# Nanobody design against a bacterial DUF3293 domain-containing protein

Target, a DUF3293 domain-containing protein: MTTSKQTCGAIISAYNPYSQQLSNEENLAAHELLRNSLLDYSYPMIESLNNDPANRWPTEKSFFVLGLNLNIVKLLGQQFDQNAIVWIGNDAIPRLILLR

Starting nanobody (both chains are numbered sequentially): QVQLQESGGGLVQAGGSLRLSCAASGRTFSIFFMGWFRQAPGKEREFVATIIVAVNVTYYTDSVKGRFTISRDNAKNTVYLQMNSLKPDDTAVYYCAASYDFFSFNFGPDNIDYWGQGTQVTVSS

Predicted structure:
């Protein structure tokens, strides 16, 4: 079985900081600020959607990014007032990392 | 090993809707993502949509954003593709796909560990 030892990933959102629902305009503005911050690192990224499996709160836009180290990902999540980020280590298992 | 079984294909008029299902069986532990690819006659198999199963995070190719929705039934190892506002250009064989890992964001077919047999979707004008 091939492993992903060379590449780690993260899923980061700027939506609804500290689980307080904001307007669509405010969330999209934060999303664009996060995009610009991620572009400064020049790592591959795609736009993704974070969906609540219980359908209790709205879908949030996010970025799936390869190559950032965990400390940078945690700082970005904290900068955008997020409760958590998703970290995918070299074992390809997604883990929720609490920021507060 | 994993077996994937698609269902739900058929003939539909443009503007209509279809829902595809893909049931996974066998050794489904540690599947990282499941998704859908499609292949139109004379074209290469192309990525449509994926869901990272443990965290319910989705990604779509640009041509289907806003029209297609991928979802998962956690209880049954089944993913769905709800296809709305169908266009003749959506006509293709749709293949369910699953992988234990990821290597790049191009989601090329060479990186897929398991394929279903395919289900035909035909959209008439």
């Amino acid at each position: 079985m091939t492993t992903s030892k060379q590449t780690c990933g993260a899923i980061i959102s700027a939506y609804n900081p500290y689980s307080q629902q904001l307007s669509n305009e405010e969330n999209l503005a934060a999303h664009e600020l996060l995009r610009n911050s991620l572009l400064d690192y020049s790592y591959p990224m795609i736009e993704s959607l974070n969906n609540d499996p219980a359908n209790r709160w709205p879908t949030e836009k996010s970025f799936f990014v390869l190559g950032l180290n965990l400390n940078i990902v945690k700082l970005l999540g904290q900068q955008f007032d997020q409760n958590a980020i998703v970290w995918i280590g070299n074992d390809a298992i997604p883990r929720l990392i609490l920021l507060r | 090993q994993v077996q994937l079984q698609e269902s739900g294909g058929g003939l539909v008029q443009a503007g209509g809707s279809l829902r595809l299902s893909c049931a996974a069986s066998g050794r489904t532990f540690s599947i990282f993502f499941m998704g859908w690819f499609r292949q139109a006659p004379g074209k290469e198999r192309e990525f449509v949509a994926t869901i990272i199963v443990a965290v319910n995070v989705t990604y779509y190719t640009d041509s289907v954003k806003g029209r297609f929705t991928i979802s998962r039934d956690n209880a049954k190892n089944t993913v769905y593709l709800q296809m709305n506002s169908l266009k003749p250009d959506d006509t293709a064989v749709y293949y369910c796909a699953a992988s234990y890992d990821f290597f790049s964001f191009n989601f090329g077919p060479d990186n897929i560990d398991y394929w279903g047999q395919g289900t035909q979707v035909t959209v008439s004008s």

Binding was never measured; every structure and effect here is a computer prediction.

## CDR3 and its neighbouring loops

Q: In the nanobody, Val57 to Ala, Tyr100 to Met, Phe102 to Glu and Phe105 to Trp: good idea or bad idea for binding?

A: Bad idea; predicted binding drops sharply, and no reliable pose emerges. In the starting design, CDR3's Phe102 and Phe105 both rest on target Phe64 and Leu66. Putting a charge on that oily patch is plausibly costly, though any of the mutations could contribute.

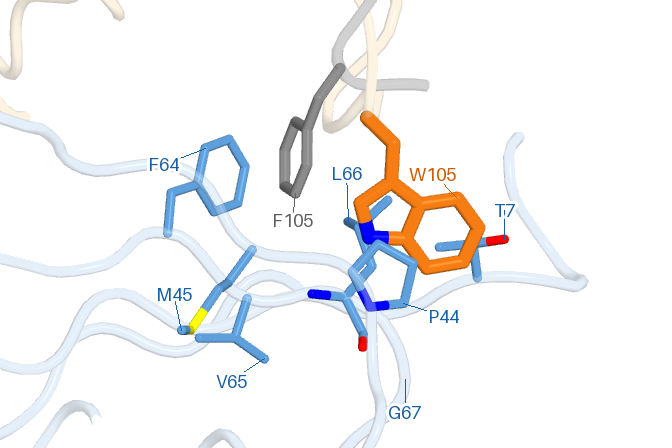
Phe105 to Trp, overlaid on the earlier pose near target Pro44, Phe64 and Leu66, with the old side chain gray, the new one orange and the target blue. These views use one predicted model apiece and draw its polar contacts as dashes; the text counts only contacts that most of the models share.

Q: Could you tell me whether Phe32 to Pro, Ile52 to Gln, Tyr59 to Phe and Phe105 to Asn improve or spoil binding?

A: They are predicted to spoil it badly, leaving the placement uncertain. CDR1's Phe32 had covered target Ile88, Ala92 and Pro94, while Ile52 and Phe105 met target Phe64. Polar amides and a backbone-constraining proline are probably poor substitutes.

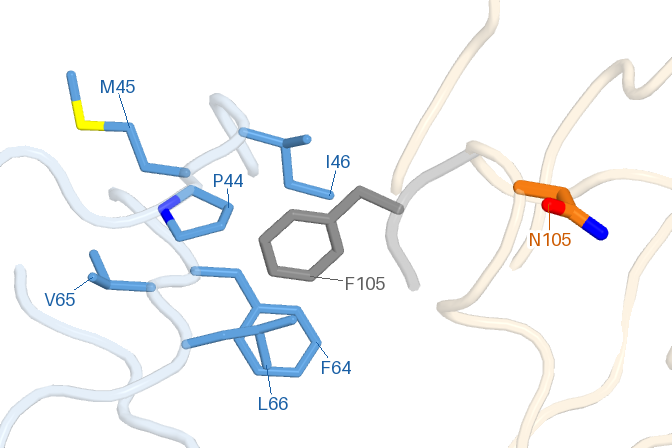
Phe105 to Asn, overlaid on the earlier pose near target Met45, Ile46 and Phe64.

Q: Give me a call on Phe103 to Gly with Ser104 to Glu: keep, cut, or indifferent?

A: Cut; modelled binding is far worse, with no dependable pose. Phe103 had no stable contact and Ser104 only grazed target Leu66, so the contacts do not explain it.

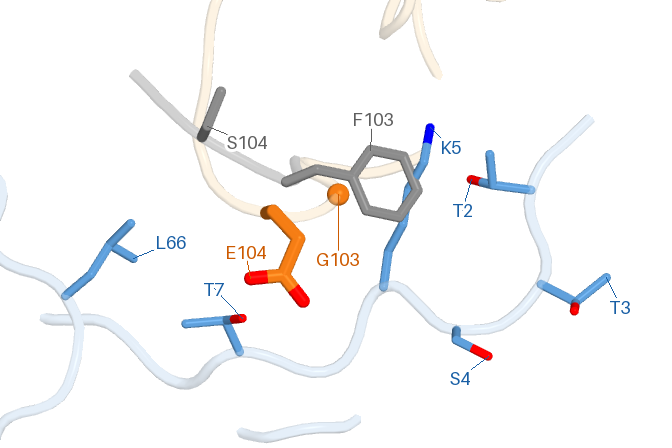
Phe103 to Gly and Ser104 to Glu near target Lys5, Thr7 and Leu66.

## CDR2 and the target strand around Asn50

Q: Does Val57 to Ile with Asp101 to Asn hurt binding?

A: Yes, greatly in the prediction, which finds no convincing pose. Val57 had nestled against target Ile11 and Asn50, while Asp101 only brushed target Ala92. The longer isoleucine may crowd its site, but the lost charge could also matter.

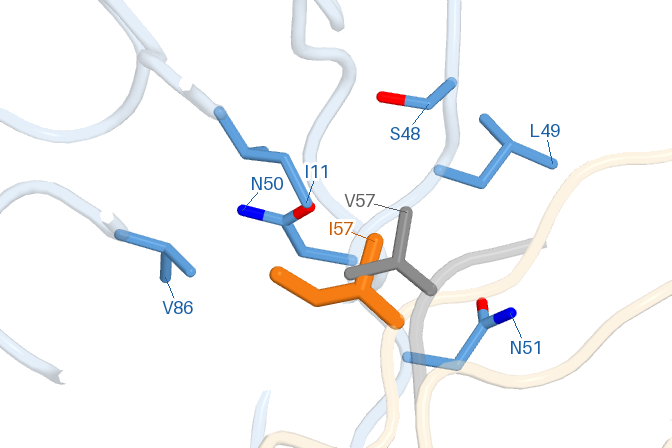
Val57 to Ile near target Ile11 and Asn50.

Q: I only have budget for designs that improve binding. Does Phe32 to Lys with Asn56 to Asp qualify?

A: It doesn't; expected binding plunges and the pose is unresolved. Lysine brings charge to the position facing target Ile88 and Pro94. Asn56 had hydrogen-bonded to target Asn51 through both backbone and side chain, and aspartate lacks its side-chain donor. Either change could be responsible.

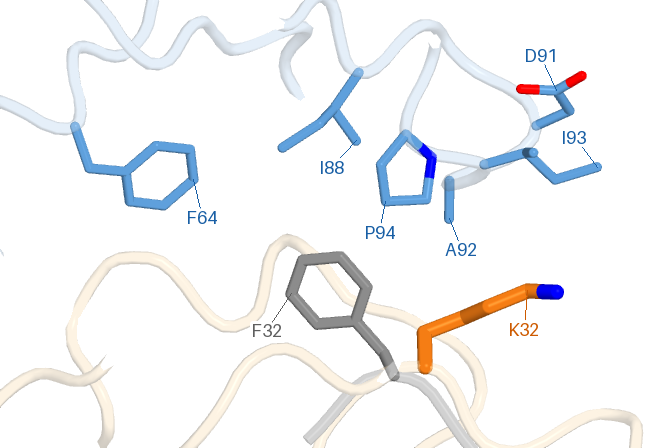
Phe32 to Lys near target Ile88, Ala92 and Pro94.

Q: Ala54 to Ser with Val57 to Thr: good idea or bad idea?

A: Bad idea; predicted binding drops. Thr57 stays against target Ile11 and adds a hydrogen bond to target Asn50. However, Ser54 only skims target Pro94, where alanine sat closely, and Phe102 leaves target Ile88. The new bond apparently does not make up for the looser packing.

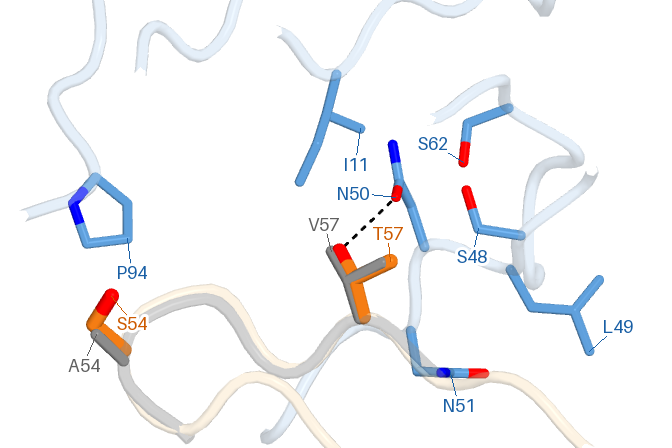
Val57 to Thr and Ala54 to Ser near target Ile11, Asn50 and Pro94.

Q: Would you let me know whether Asn56 to Gly with Val57 to Ile improves or spoils binding?

A: It spoils modelled binding severely, and no trustworthy pose remains. Glycine removes the side chain that bonded to target Asn51 and may loosen the backbone pairing there. Isoleucine at 57 is again a suspect.

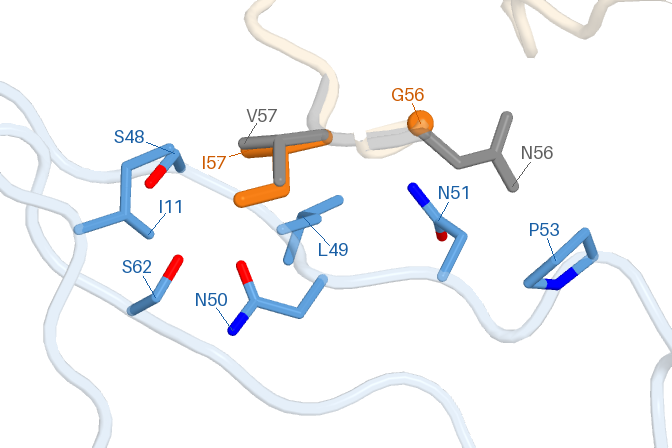
Val57 to Ile and Asn56 to Gly, overlaid on the earlier pose near target Ile11, Asn50 and Asn51.

## The hydrophobic face around target Phe64

Q: Your call on Phe32 to Ile with Ile52 to Leu: keep, cut, or indifferent?

A: Cut; computed binding worsens. Ile32 merely grazes target Ala92, where the ring also reached Ile88 and Pro94. Leu52 and Phe105 both lose target Phe64, though Phe103 picks up target Thr7. Both replacements are hydrophobic, which suggests that shape matters too.

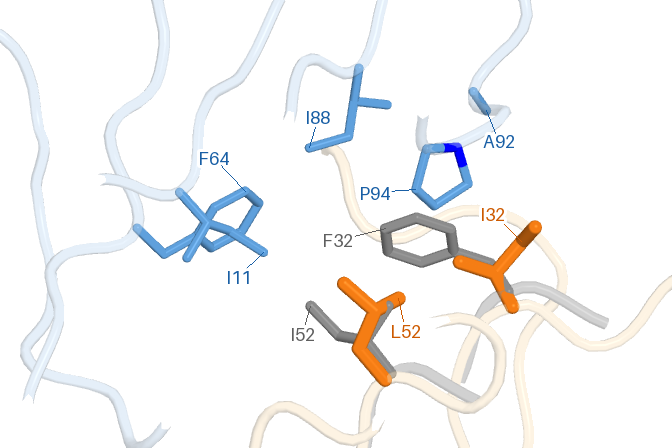
Phe32 to Ile and Ile52 to Leu near target Phe64, Ile88 and Pro94.

Q: Does Tyr59 to Phe with Phe103 to Gly hurt binding?

A: No, it is predicted to help, and this design becomes the running best. Tyr59 in CDR2 touched only target Ile46, whereas Phe59 also reaches Glu47, Ser48 and Phe64. Shedding the hydroxyl may let the ring settle closer. Gly103 still makes no stable contact, and Phe105 loses target Val65. Both mutations appeared in poorer designs earlier, so their company evidently matters.

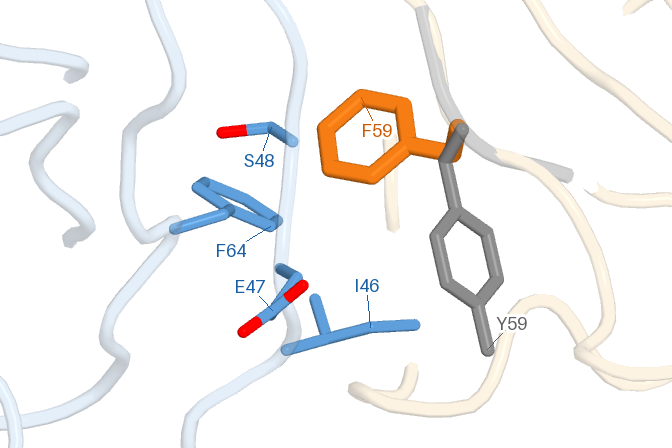
Tyr59 to Phe near target Ile46, Glu47, Ser48 and Phe64.

Q: My budget covers only improvements. Do Ala54 to Ser, Ser104 to Glu, Phe105 to Leu and Ile112 to Tyr qualify?

A: They qualify; predicted binding goes up, and all four join the running best. Leu105 keeps the ring's contacts with target Pro44, Met45, Ile46 and Leu66 and adds Phe64, perhaps because its branched shape fits better. Ser54 eases off target Pro94, and positions 104 and 112 have no lasting contact before or after. No mutation can be credited alone.

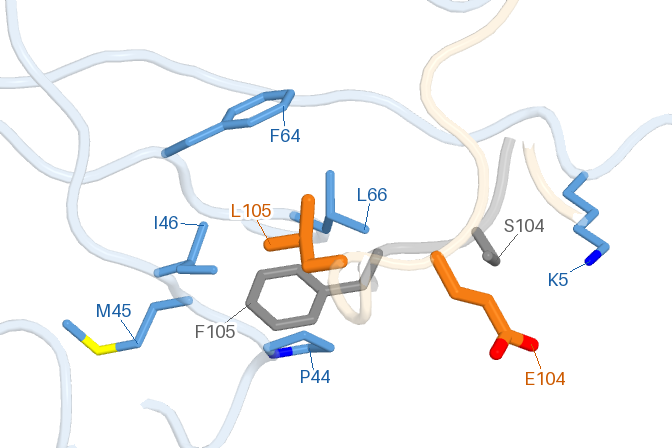
Phe105 to Leu and Ser104 to Glu near target Lys5, Ile46, Phe64 and Leu66.

## The CDR2 backbone and CDR3 side chains

Q: Val57 to Ile, Thr58 to Asp, Leu105 to Met and Asn111 to Ser: good idea or bad idea?

A: Bad idea; expected binding falls steeply. Ile57 and Asp58 preserve their predecessors' contacts, Met105 adds target Val65, and position 111 stays uninvolved. Elsewhere the nanobody gains contacts with target Lys5, Pro53 and Ala92, but Asn56 loses part of its hydrogen bonding to target Asn51. That bonding may be worth more than the added packing.

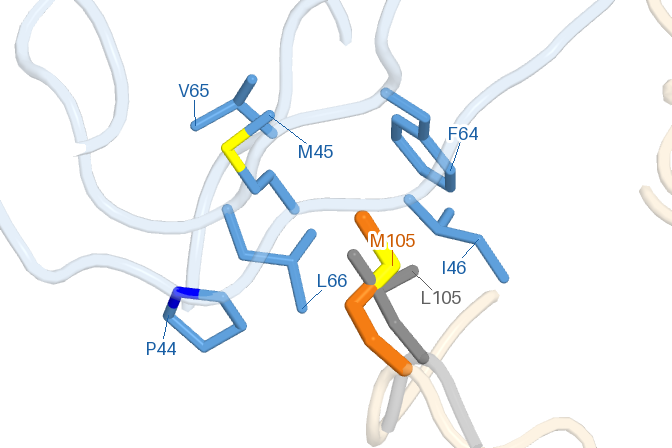
Leu105 to Met near target Pro44, Phe64, Val65 and Leu66.

Q: Could you say whether Phe102 to Lys with Phe107 to Leu improves or spoils binding?

A: It spoils predicted binding badly, with no credible pose. Phe102 had lain against target Thr7, Cys8, Phe64, Leu66 and Ile88, a largely nonpolar site that probably disfavors lysine. Phe107 touched only target Ile46, making it the less likely cause.

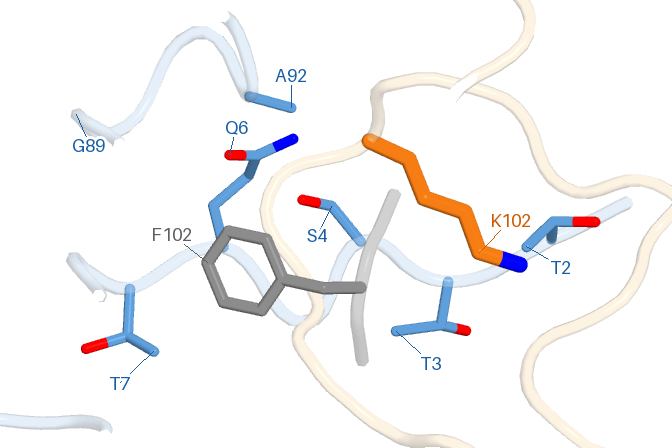
Phe102 to Lys, overlaid on the earlier pose near target Thr7, Gly89 and Ala92.

Q: Keep, cut, or indifferent: Thr58 to Ser, Phe102 to Gly, Asn111 to Ser and Asp113 to Gly?

A: Cut; computed binding is far worse and the placement is uncertain. Glycine would leave Phe102's site empty, the likeliest explanation. Serine could in principle preserve Thr58's bonds to target Leu49 and Asn51, and positions 111 and 113 had no stable contact.

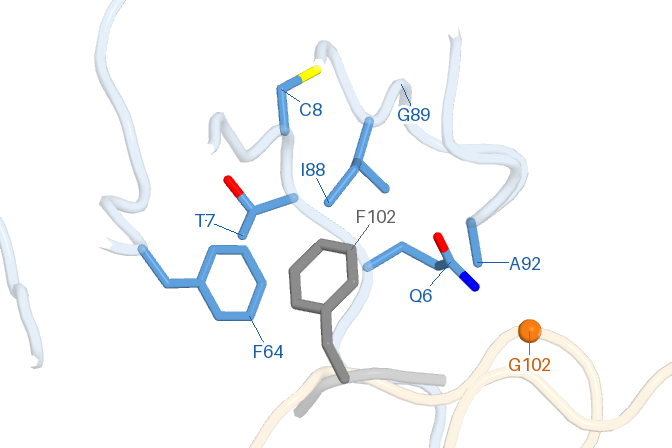
Phe102 to Gly, overlaid on the earlier pose near target Thr7, Cys8, Phe64 and Ile88.

Q: Does Val57 to Ile with Phe59 to Tyr hurt binding?

A: Yes, modelled binding suffers greatly. Tyr59 retreats to target Ile46 alone, giving up Glu47, Ser48 and Phe64, which supports a preference for the hydroxyl-free ring. Ile57 keeps target Ile11 and Asn50, and Phe102 gains target Ala92. Still, every design with Ile57 has fared poorly, so it may share the blame.

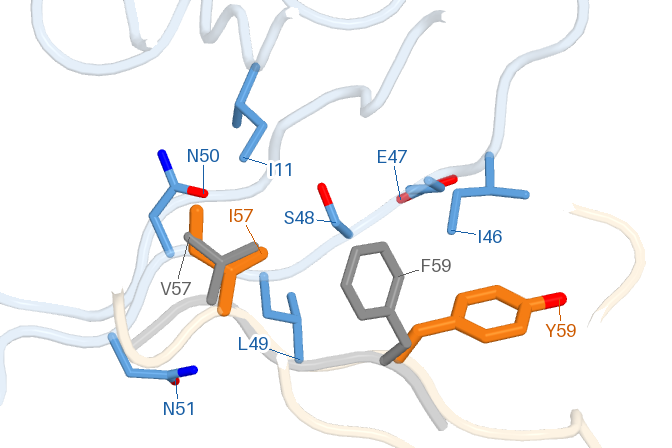
Val57 to Ile and Phe59 to Tyr near target Ile11, Ile46, Ser48 and Asn50.

Q: I can only fund better binding. Does Asn106 to Gly with Phe107 to Leu qualify?

A: It qualifies; predicted binding rises, and both mutations enter the running best. Leu107 keeps target Ile46, and position 106 stays out of steady contact. Elsewhere Phe33 gains target Phe64 and Phe102 gains Ala92, while Phe59 loses target Glu47 and framework Tyr60 loses Leu49. A more flexible, less bulky CDR3 may let the rings seat better.

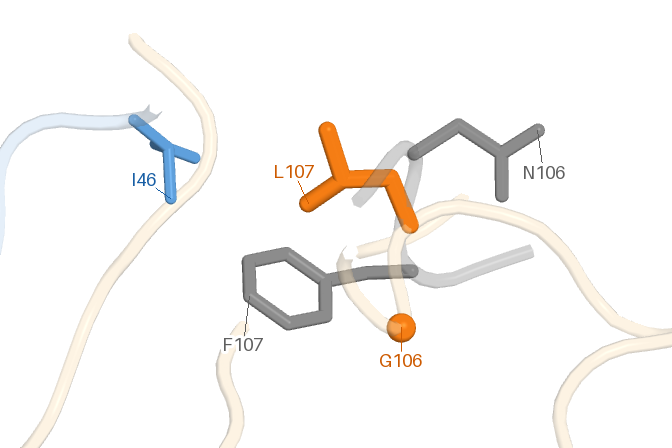
Phe107 to Leu and Asn106 to Gly near target Ile46.

## CDR1 and the surrounding contacts

Q: Phe32 to Leu, Phe33 to Met, Val55 to Ala and Phe59 to Ala: good idea or bad idea?

A: Bad idea; computed binding drops sharply. Leu32 retains only target Pro94, losing Phe64, Ile88 and Ala92, and Met33 lets go of Phe64. Ala55 only skims target Ile11 and Pro94, Ala59 only skims Ile46 to Ser48, and Phe102 loses Ala92. The smaller side chains apparently leave this face underfilled.

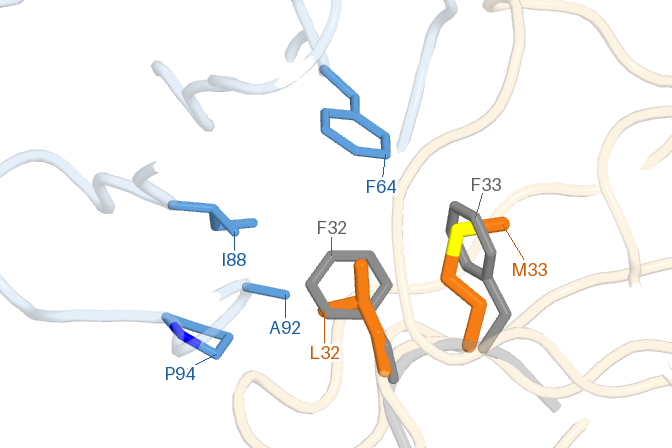
Phe32 to Leu and Phe33 to Met near target Phe64, Ile88, Ala92 and Pro94.

Q: Please tell me whether Phe32 to Tyr with Leu105 to Trp improves or spoils binding.

A: It is predicted to spoil it badly. Tyr32 shifts to target Ile93 and Pro94, and Trp105 holds only Leu66 of the leucine's patch. Both lose target Phe64, as do Phe33 and Ile52. The larger side chains may prop the interface open.

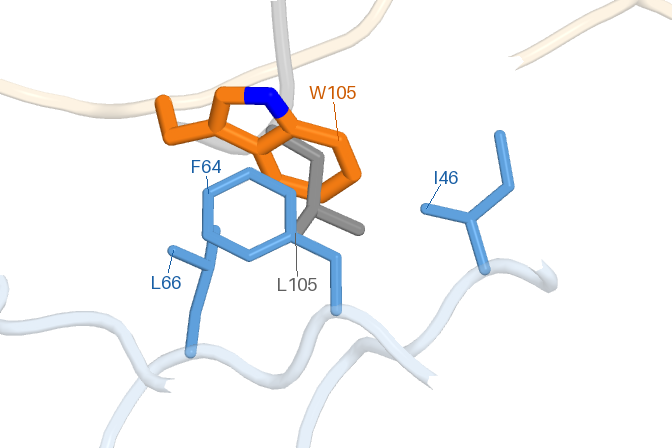
Leu105 to Trp, with the old binder overlaid on the new pose, near target Ile46, Phe64 and Leu66.

Q: Give me a call on Phe33 to Gly with Asn56 to Lys: keep, cut, or indifferent?

A: Cut; expected binding is much worse, with no reliable pose. Glycine removes a ring from target Phe64, and the long, charged lysine is unlikely to reproduce asparagine's bonding to target Asn51. Their effects cannot be separated.

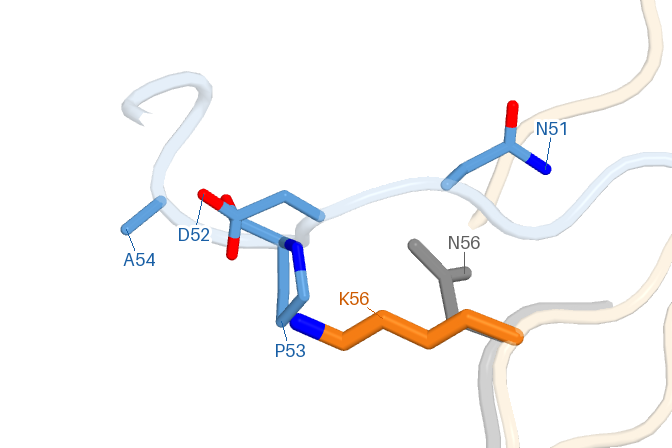
Asn56 to Lys, overlaid on the earlier pose near target Asn51, Asp52 and Pro53.

Q: Does Thr58 to Ile with Asp101 to Ile hurt binding?

A: Yes, predicted binding falls a long way. Ile58 keeps the backbone bond to target Leu49 but, lacking a hydroxyl, only leans on Asn51. Ile101 grazes target Ala92, where aspartate had no stable contact. Asn56 loses a bond to Asn51, and Phe32 and Phe33 leave target Phe64. New contacts with target Pro53 and Leu49 apparently do not compensate.

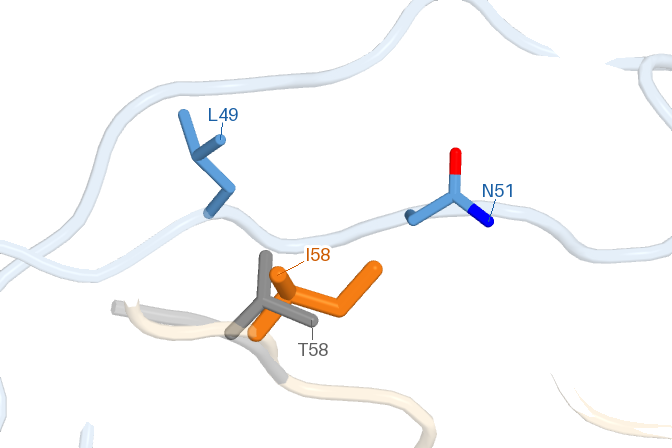
Thr58 to Ile near target Leu49 and Asn51.

## What the target wants

The best design overall carries Ala54 to Ser, Tyr59 to Phe, Phe103 to Gly, Ser104 to Glu, Phe105 to Leu, Asn106 to Gly, Phe107 to Leu and Ile112 to Tyr. It is predicted to bind far better than the start, with a confidently modelled interface.

Its sequence: QVQLQESGGGLVQAGGSLRLSCAASGRTFSIFFMGWFRQAPGKEREFVATIIVSVNVTFYTDSVKGRFTISRDNAKNTVYLQMNSLKPDDTAVYYCAASYDFGELGLGPDNYDYWGQGTQVTVSS

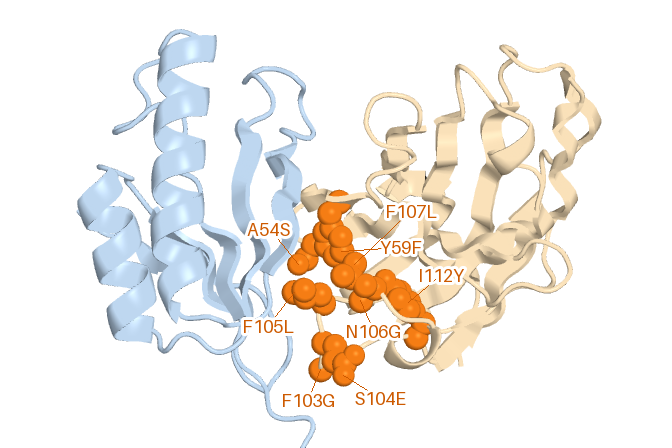
The final complex, with the target pale blue, the nanobody pale orange and the side chains changed from the start as orange spheres.

The predictions favor a closely fitted hydrophobic cover over the target's face around Phe64. On the nanobody, that means phenylalanine at 32 and 102 against target Ile88 and Ala92, with Phe33, Ile52 and Phe59 meeting Phe64 itself. Leucines at 105 and 107 suit target Ile46, and valines at 55 and 57 suit Pro94 and Ile11.

Beside that face, they favor hydrogen bonding along the target's strand edge. Nanobody Asn56 and Thr58 pair their backbones with target Asn51 and Leu49, and both polar side chains bond to Asn51.

They disfavor designs with charge or glycine at 102, tryptophan at 105, isoleucine at 57, a restored hydroxyl at 59, or any tested replacement at 32, 33, 52, 56 or 58. Because mutations always came in groups, these preferences are inferences, and a mutation from a poor design can still belong in a better one.